Interviewer: The site on this R3H domain-containing protein mixes greasy, largely helical surface with charged side chains. How does a minibinder cover the first without stranding the second away from water?

The target sequence is: MNNEQLQDLEVTSENDAERASDDAQPERETGKSLTMQRLEEEGDAAADYLEELLDIADLDGDIDIEVRGGRVYVSVETEDDDADLQELVGRDGRVLDALQELTRLAVLAHTGQRSRFVLDIAGYRKERAEELKDIAKKAIDAVNETGEPESLEPMTPYERKIVHDVIAEAGLVSESEGEGTRRHVVVHPAEDAS

The starting binder is: SEEEEKKLRIKEKMFAKAPEILKKLKKAAKKLGGKIPPGFLIKAIIAAVKMAGNFNPAEAREEFREILGSDELAEALIDIIKEALAKVQ

This is the structural model for those sequences.
Amino acid sequence: MNNEQLQDLEVTSENDAERASDDAQPERETGKSLTMQRLEEEGDAAADYLEELLDIADLDGDIDIEVRGGRVYVSVETEDDDADLQELVGRDGRVLDALQELTRLAVLAHTGQRSRFVLDIAGYRKERAEELKDIAKKAIDAVNETGEPESLEPMTPYERKIVHDVIAEAGLVSESEGEGTRRHVVVHPAEDAS
Amino acid sequence: SEEEEKKLRIKEKMFAKAPEILKKLKKAAKKLGGKIPPGFLIKAIIAAVKMAGNFNPAEAREEFREILGSDELAEALIDIIKEALAKVQ
């Protein structure tokens, strides 16, 4: 599993950073690891940048920061009408992706290190993940009932991973077909030919 | 590549100016009597910064007009971006 060349995987545990075992600094007051401190700095830098943009634009948004599994998650939500925040999501999350990239560059400029933080706005990524799980479950039901393969709509590589995982948990086989923006998941009946 | 690194550095410098660019665009929108939602202004800034490494005013004009719904605001943003690019290079 410890292949340095793998970049696409979810978090390798930063807790494996036993290389960052207790340093020789006995007066450490927080008790936090250097890795955790860096992740918190990433989150703070991302949130500060986003708050400045939102403030200048007179947009309301409550920013939440969570460090989980060695990665920073920043979410922007509002209890009121979120129509303005939805404009920051855009079609298929494309504006959200761009804003995430922009904010990652701000964090790089501030901390000197590239960040892999994830930005969610108005619950888009969370809601999309739930939608994809429902789509996968419906496809599984259809395949189990008809015995025929089911093709899903095109989606991003990360979205396809979510779908593949649900399908595998149900005991079925799936694969990605197509190229670029047309690439999609096909769900197959359970077979022993795999 | 050396060309991709140059484009990245330009983008980094330009996004550091994003708050300043947004303030200028917001002022231009107010002068035009605009009721443009702030989200649209931010979307336009994001598009501008993404284009900064290889900025083409003709392509930018079309995209900014579509986002902002205003030829005058699109031209204002182009001018703002050109000025900012001149300072970072």

Designer: Every structure and binding effect here is a computational prediction, with no measurement behind it. The starting binder is our running best, but it has no reliable placement on the target, so we cannot say what its residues touch.

Interviewer: Tell me if K11Y, in the binder's first helix, compromises binding.

Designer: No, predicted binding is about the same, and the start stays. An aromatic ring replaces a positive charge, but the placement remains uncertain.

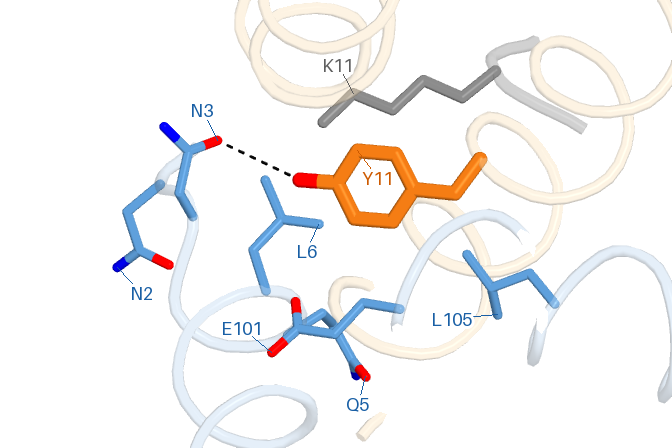
K11Y is shown with target Glu101 and Leu105, with the old side chain gray, the new one orange and target residues blue. Here and below, any dashes link polar atoms that lie close in one sampled model; the text counts only contacts that most of the models share.

Interviewer: True or false: with K23V+I42R, in helices 1 and 2, the binder no longer matches the running best.

Designer: True, it is predicted to bind less well. One position loses a charge and the other gains one, and either could be responsible.

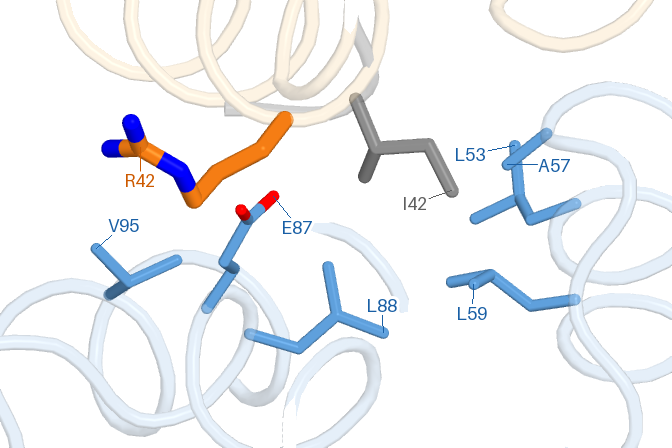
I42R is shown with target Leu53, Leu88 and Val95.

Interviewer: Would K26Y+P38K+G39L, across the same two helices, hold the target more firmly?

Designer: No, less firmly in the prediction. Replacing proline and glycine could alter the beginning of helix 2, but there are no trustworthy contacts to explain the loss.

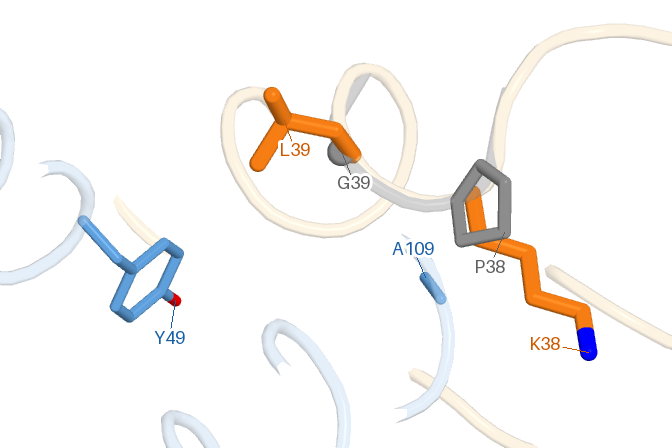
P38K+G39L is shown with target Tyr49 and Ala109, the old binder overlaid on the new pose.

Interviewer: I only want variants that improve binding. Does G39D+F40K+K43T, all in helix 2, qualify?

Designer: It doesn't; computed binding is flat. All three new side chains are polar, and the binder still finds no definite seat.

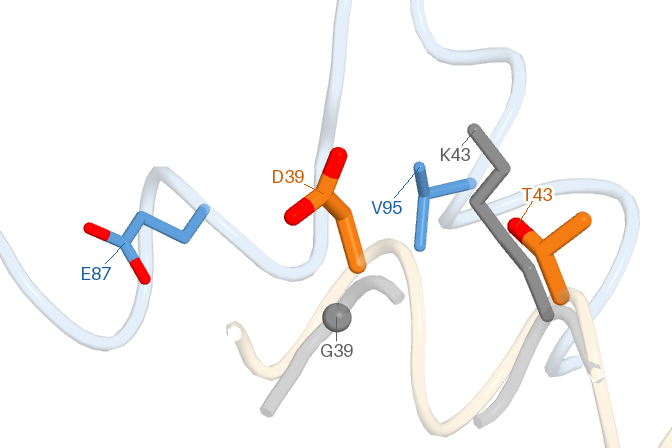
G39D+K43T is overlaid with target Glu87 and Val95.

Interviewer: Is P38L+I42R, also in helix 2, predicted to improve on the running best?

Designer: No, it is a step backward. Both designs with binder Arg42 fare worse, which suggests that a charge is unwelcome there, though neither isolates it.

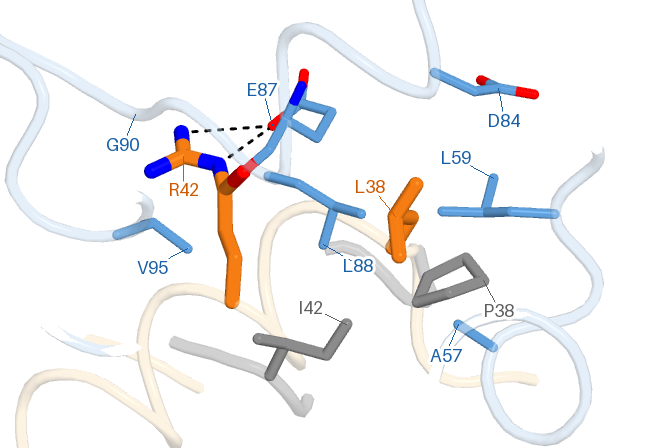
P38L+I42R is overlaid with target Ala57, Leu59 and Glu87.

Interviewer: Does P38I+F40K+I78L, in helices 2 and 4, compromise binding?

Designer: Yes, predicted binding suffers. Trading phenylalanine for lysine might disturb the binder's own packing, but the cause is unresolved.

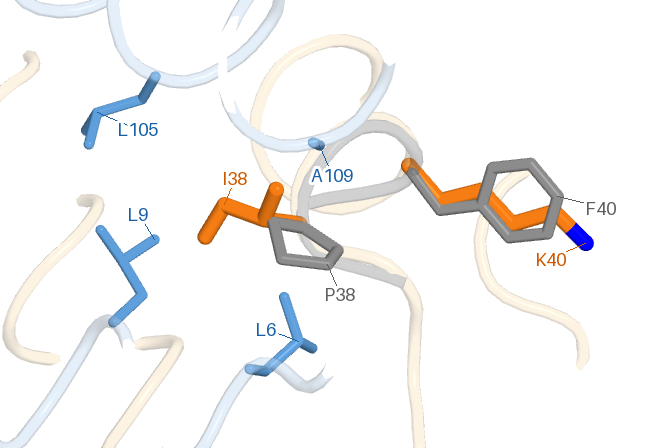
P38I+F40K is overlaid with target Leu6, Leu9 and Leu105.

Interviewer: True or false: P38R+I42W+I46L, along helix 2, falls short of the running best.

Designer: True, modelled binding is weaker. Tryptophan is hydrophobic but needs much more room than isoleucine, which is one possible cost among three changes.

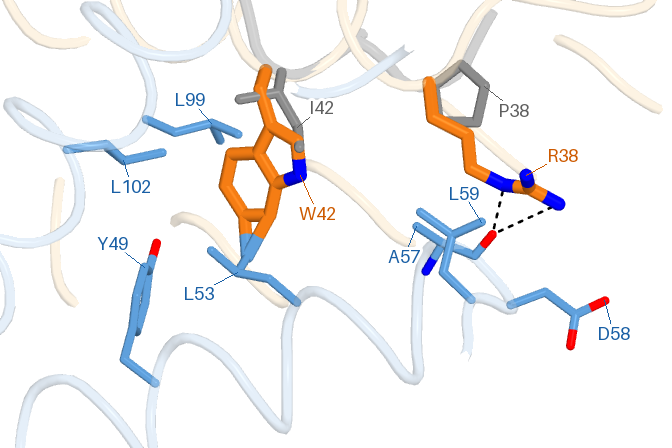
P38R+I42W is overlaid with target Leu53, Asp58 and Leu99.

Interviewer: With P19I+K26L in helix 1, would the grip be firmer?

Designer: No, it is expected to be looser. Both mutations add greasy surface, which apparently is not enough to settle the binder on the target.

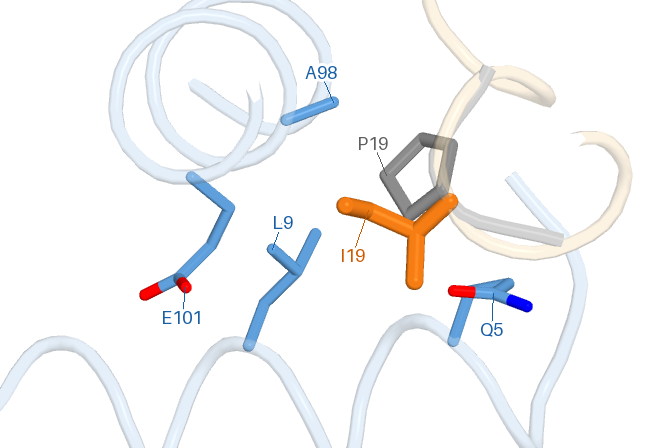
P19I is overlaid with target Leu9, Ala98 and Glu101.

Interviewer: Does A18E+P37N, in helix 1 and the following loop, qualify as a gain?

Designer: It doesn't; predicted binding goes down. The added charge or a more flexible loop could be to blame.

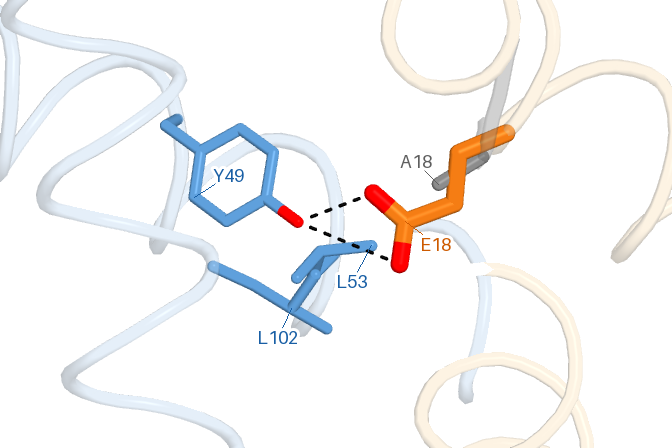
A18E is shown with target Tyr49, Leu53 and Leu102.

Interviewer: Is L22W+P38Y+I46V, in helices 1 and 2, an improvement?

Designer: No, the prediction is a step backward. Two large rings may be hard to accommodate, though without a dependable pose that is conjecture.

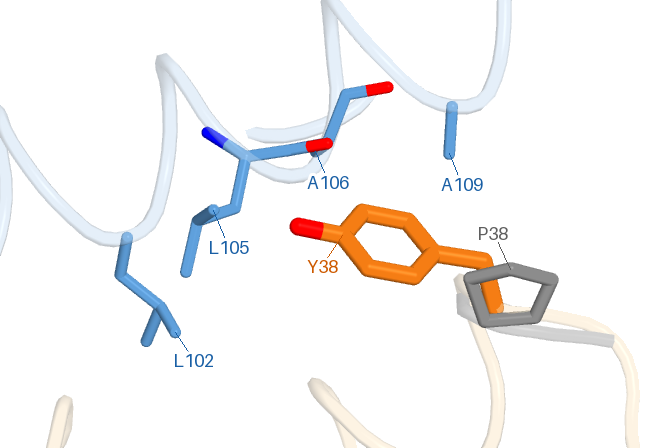
P38Y is overlaid with target Leu102, Leu105 and Ala109.

Interviewer: Tell me if pairing K11Y+A18E in helix 1 compromises binding.

Designer: Yes, computed binding drops, and the start remains the running best. Since K11Y alone changes little, suspicion falls on binder Glu18, a larger, charged side chain present in two weaker designs.

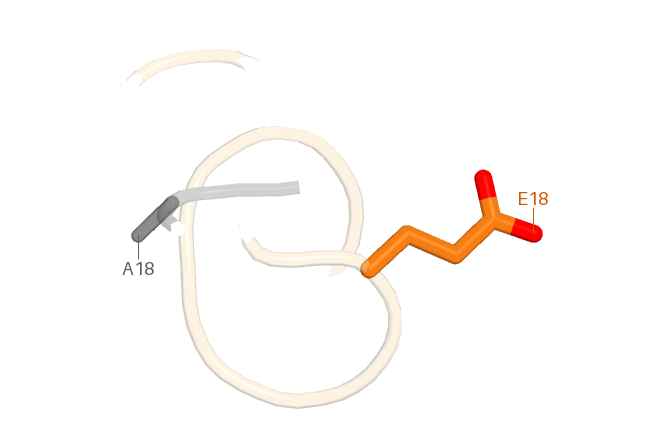
A18E is shown in overlay, with no target residue close enough to draw.

Interviewer: True or false: E5R+K43L+I46F, in helices 1 and 2, binds less well than the running best.

Designer: False; it is predicted to bind far better and becomes the running best. There is now a credible pose. Binder Leu43 rests against target Arg94 and Val95, while binder Phe46 covers target Ala98, Glu101 and Leu102. Binder Arg5 makes no lasting contact.

Leucine plausibly suits valine and the hydrocarbon stem of arginine, whose charge would repel a lysine. Still, the three mutations arrive together, so they share the credit.

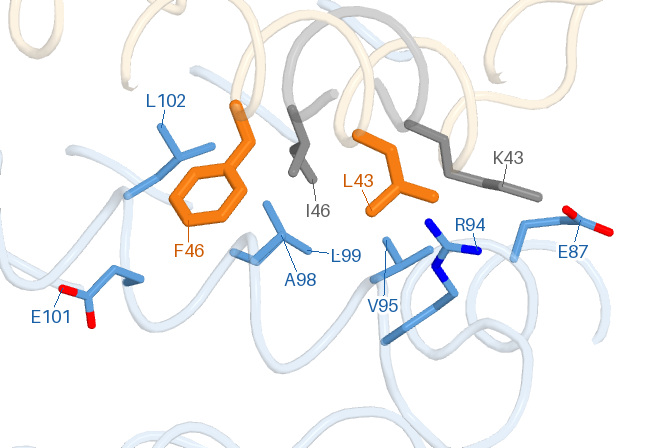
K43L+I46F is shown with target Arg94, Val95, Ala98 and Leu102.

Interviewer: In that design, binder Pro38 touches target Ala57 and Leu59, and binder Phe46 lies on the patch you describe. Would adding P38I+F46T give a firmer hold?

Designer: Yes, a firmer one in the prediction, so both carry forward. Binder Ile38 meets target Ala57 and Glu87. Binder Thr46 keeps target Ala98 and Leu102 but gives up Glu101, which now lies against binder Lys50 and forms a salt bridge with it. Binder Glu12 also reaches target Ala109.

Removing the ring may make room for that charge pair, although its effect cannot be separated from that of P38I.

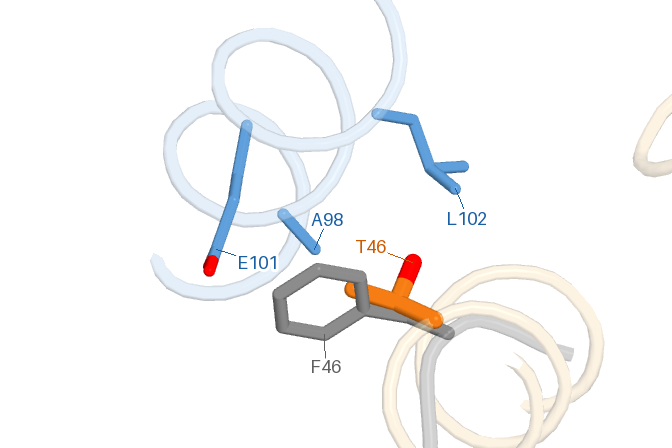
F46T is shown with target Ala98, Glu101 and Leu102.

Interviewer: Binder Phe15, in helix 1, leans on target Leu102 and Leu105 and has a backbone hydrogen bond to target Tyr49. If only improvements count, does F15A qualify?

Designer: It qualifies; predicted binding goes up, making this the running best. Binder Ala15 keeps the hydrogen bond and nestles against target Leu105 and Ala106. Binder Leu8 now touches target Leu108, and binder Val49 picks up target Leu102.

This mutation stands alone, so the gain is its own. The likely reason is that a methyl group lets the helices settle together where the ring props them apart.

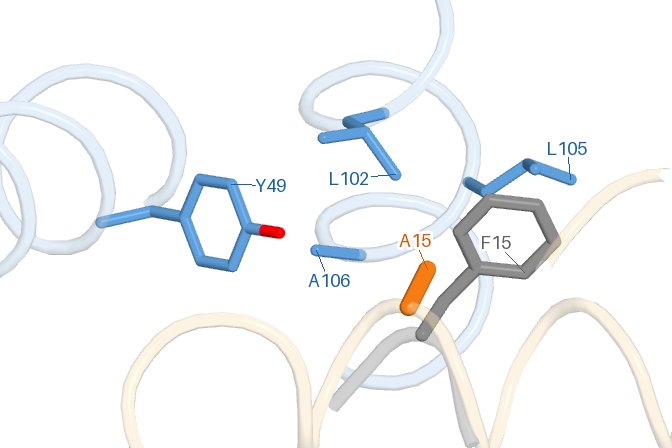
F15A is shown with target Tyr49, Leu102, Leu105 and Ala106.

Interviewer: Binder Glu12, in helix 1, now contacts target Leu108 and Ala109, while binder Ser70, in a loop, has no stable target partner. Is E12M+S70D predicted to be an improvement?

Designer: No, it is roughly equal, and neither mutation is kept. Binder Met12 touches the same pair, Asp70 has no consistent contact, and Ala15 loses touch with target Ala106. Perhaps glutamate's hydrocarbon portion already supplies the packing available at position 12.

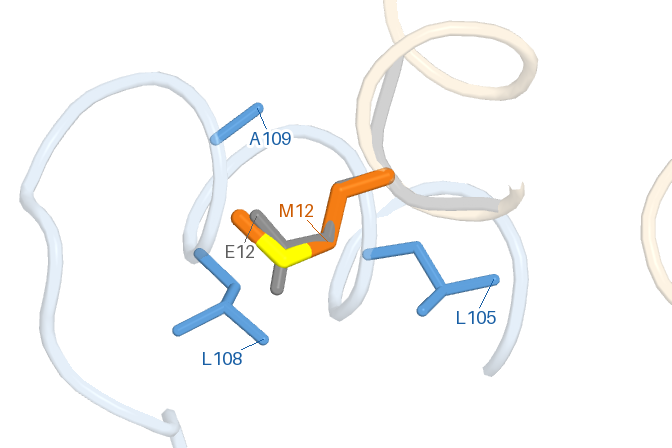
E12M is shown with target Leu105, Leu108 and Ala109.

Interviewer: Which design is best overall?

Designer: The one carrying E5R+F15A+P38I+K43L+I46T. It is predicted to bind far better than the start, with a confidently modelled interface.

Its sequence is: SEEERKKLRIKEKMAAKAPEILKKLKKAAKKLGGKIPIGFLILAITAAVKMAGNFNPAEAREEFREILGSDELAEALIDIIKEALAKVQ

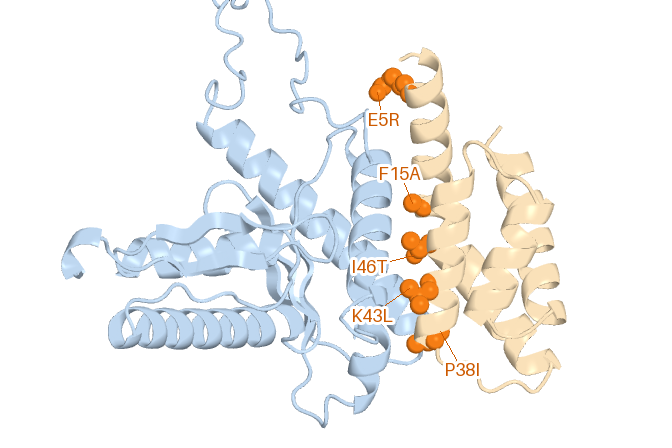
The whole final complex is shown with the target pale blue, the binder pale orange and side chains that differ from the start as orange spheres.

Interviewer: What does this target want from a binder?

Designer: The predictions favor two helices laid across its hydrophobic surface. On helix 1, binder Leu8, Lys11 and Glu12 cover the patch formed by target Leu105, Leu108 and Ala109. Binder Pro19 fits against target Tyr49, Glu52 and Leu53, and binder Leu22 and Lys23 meet target Ile56. On helix 2, aliphatic side chains do much of the packing: Ile38 on target Ala57, Ile42 on target Val95 and Leu99, and Leu43 on target Arg94 and Val95.

Around target Leu102 and Leu105, they favor compact side chains, namely binder Ala15, Ala18, Thr46 and Val49. Positive charges suit the target's acids: binder Lys50 pairs with Glu101, and binder Lys26 pairs with Asp58 while hydrogen bonding to the backbone of target Ile56.

The clearest thing to avoid is a bulky ring at binder position 15, followed by glutamate at 18. Arginine at 42 also looks unfavorable, though that evidence comes only from combined mutations.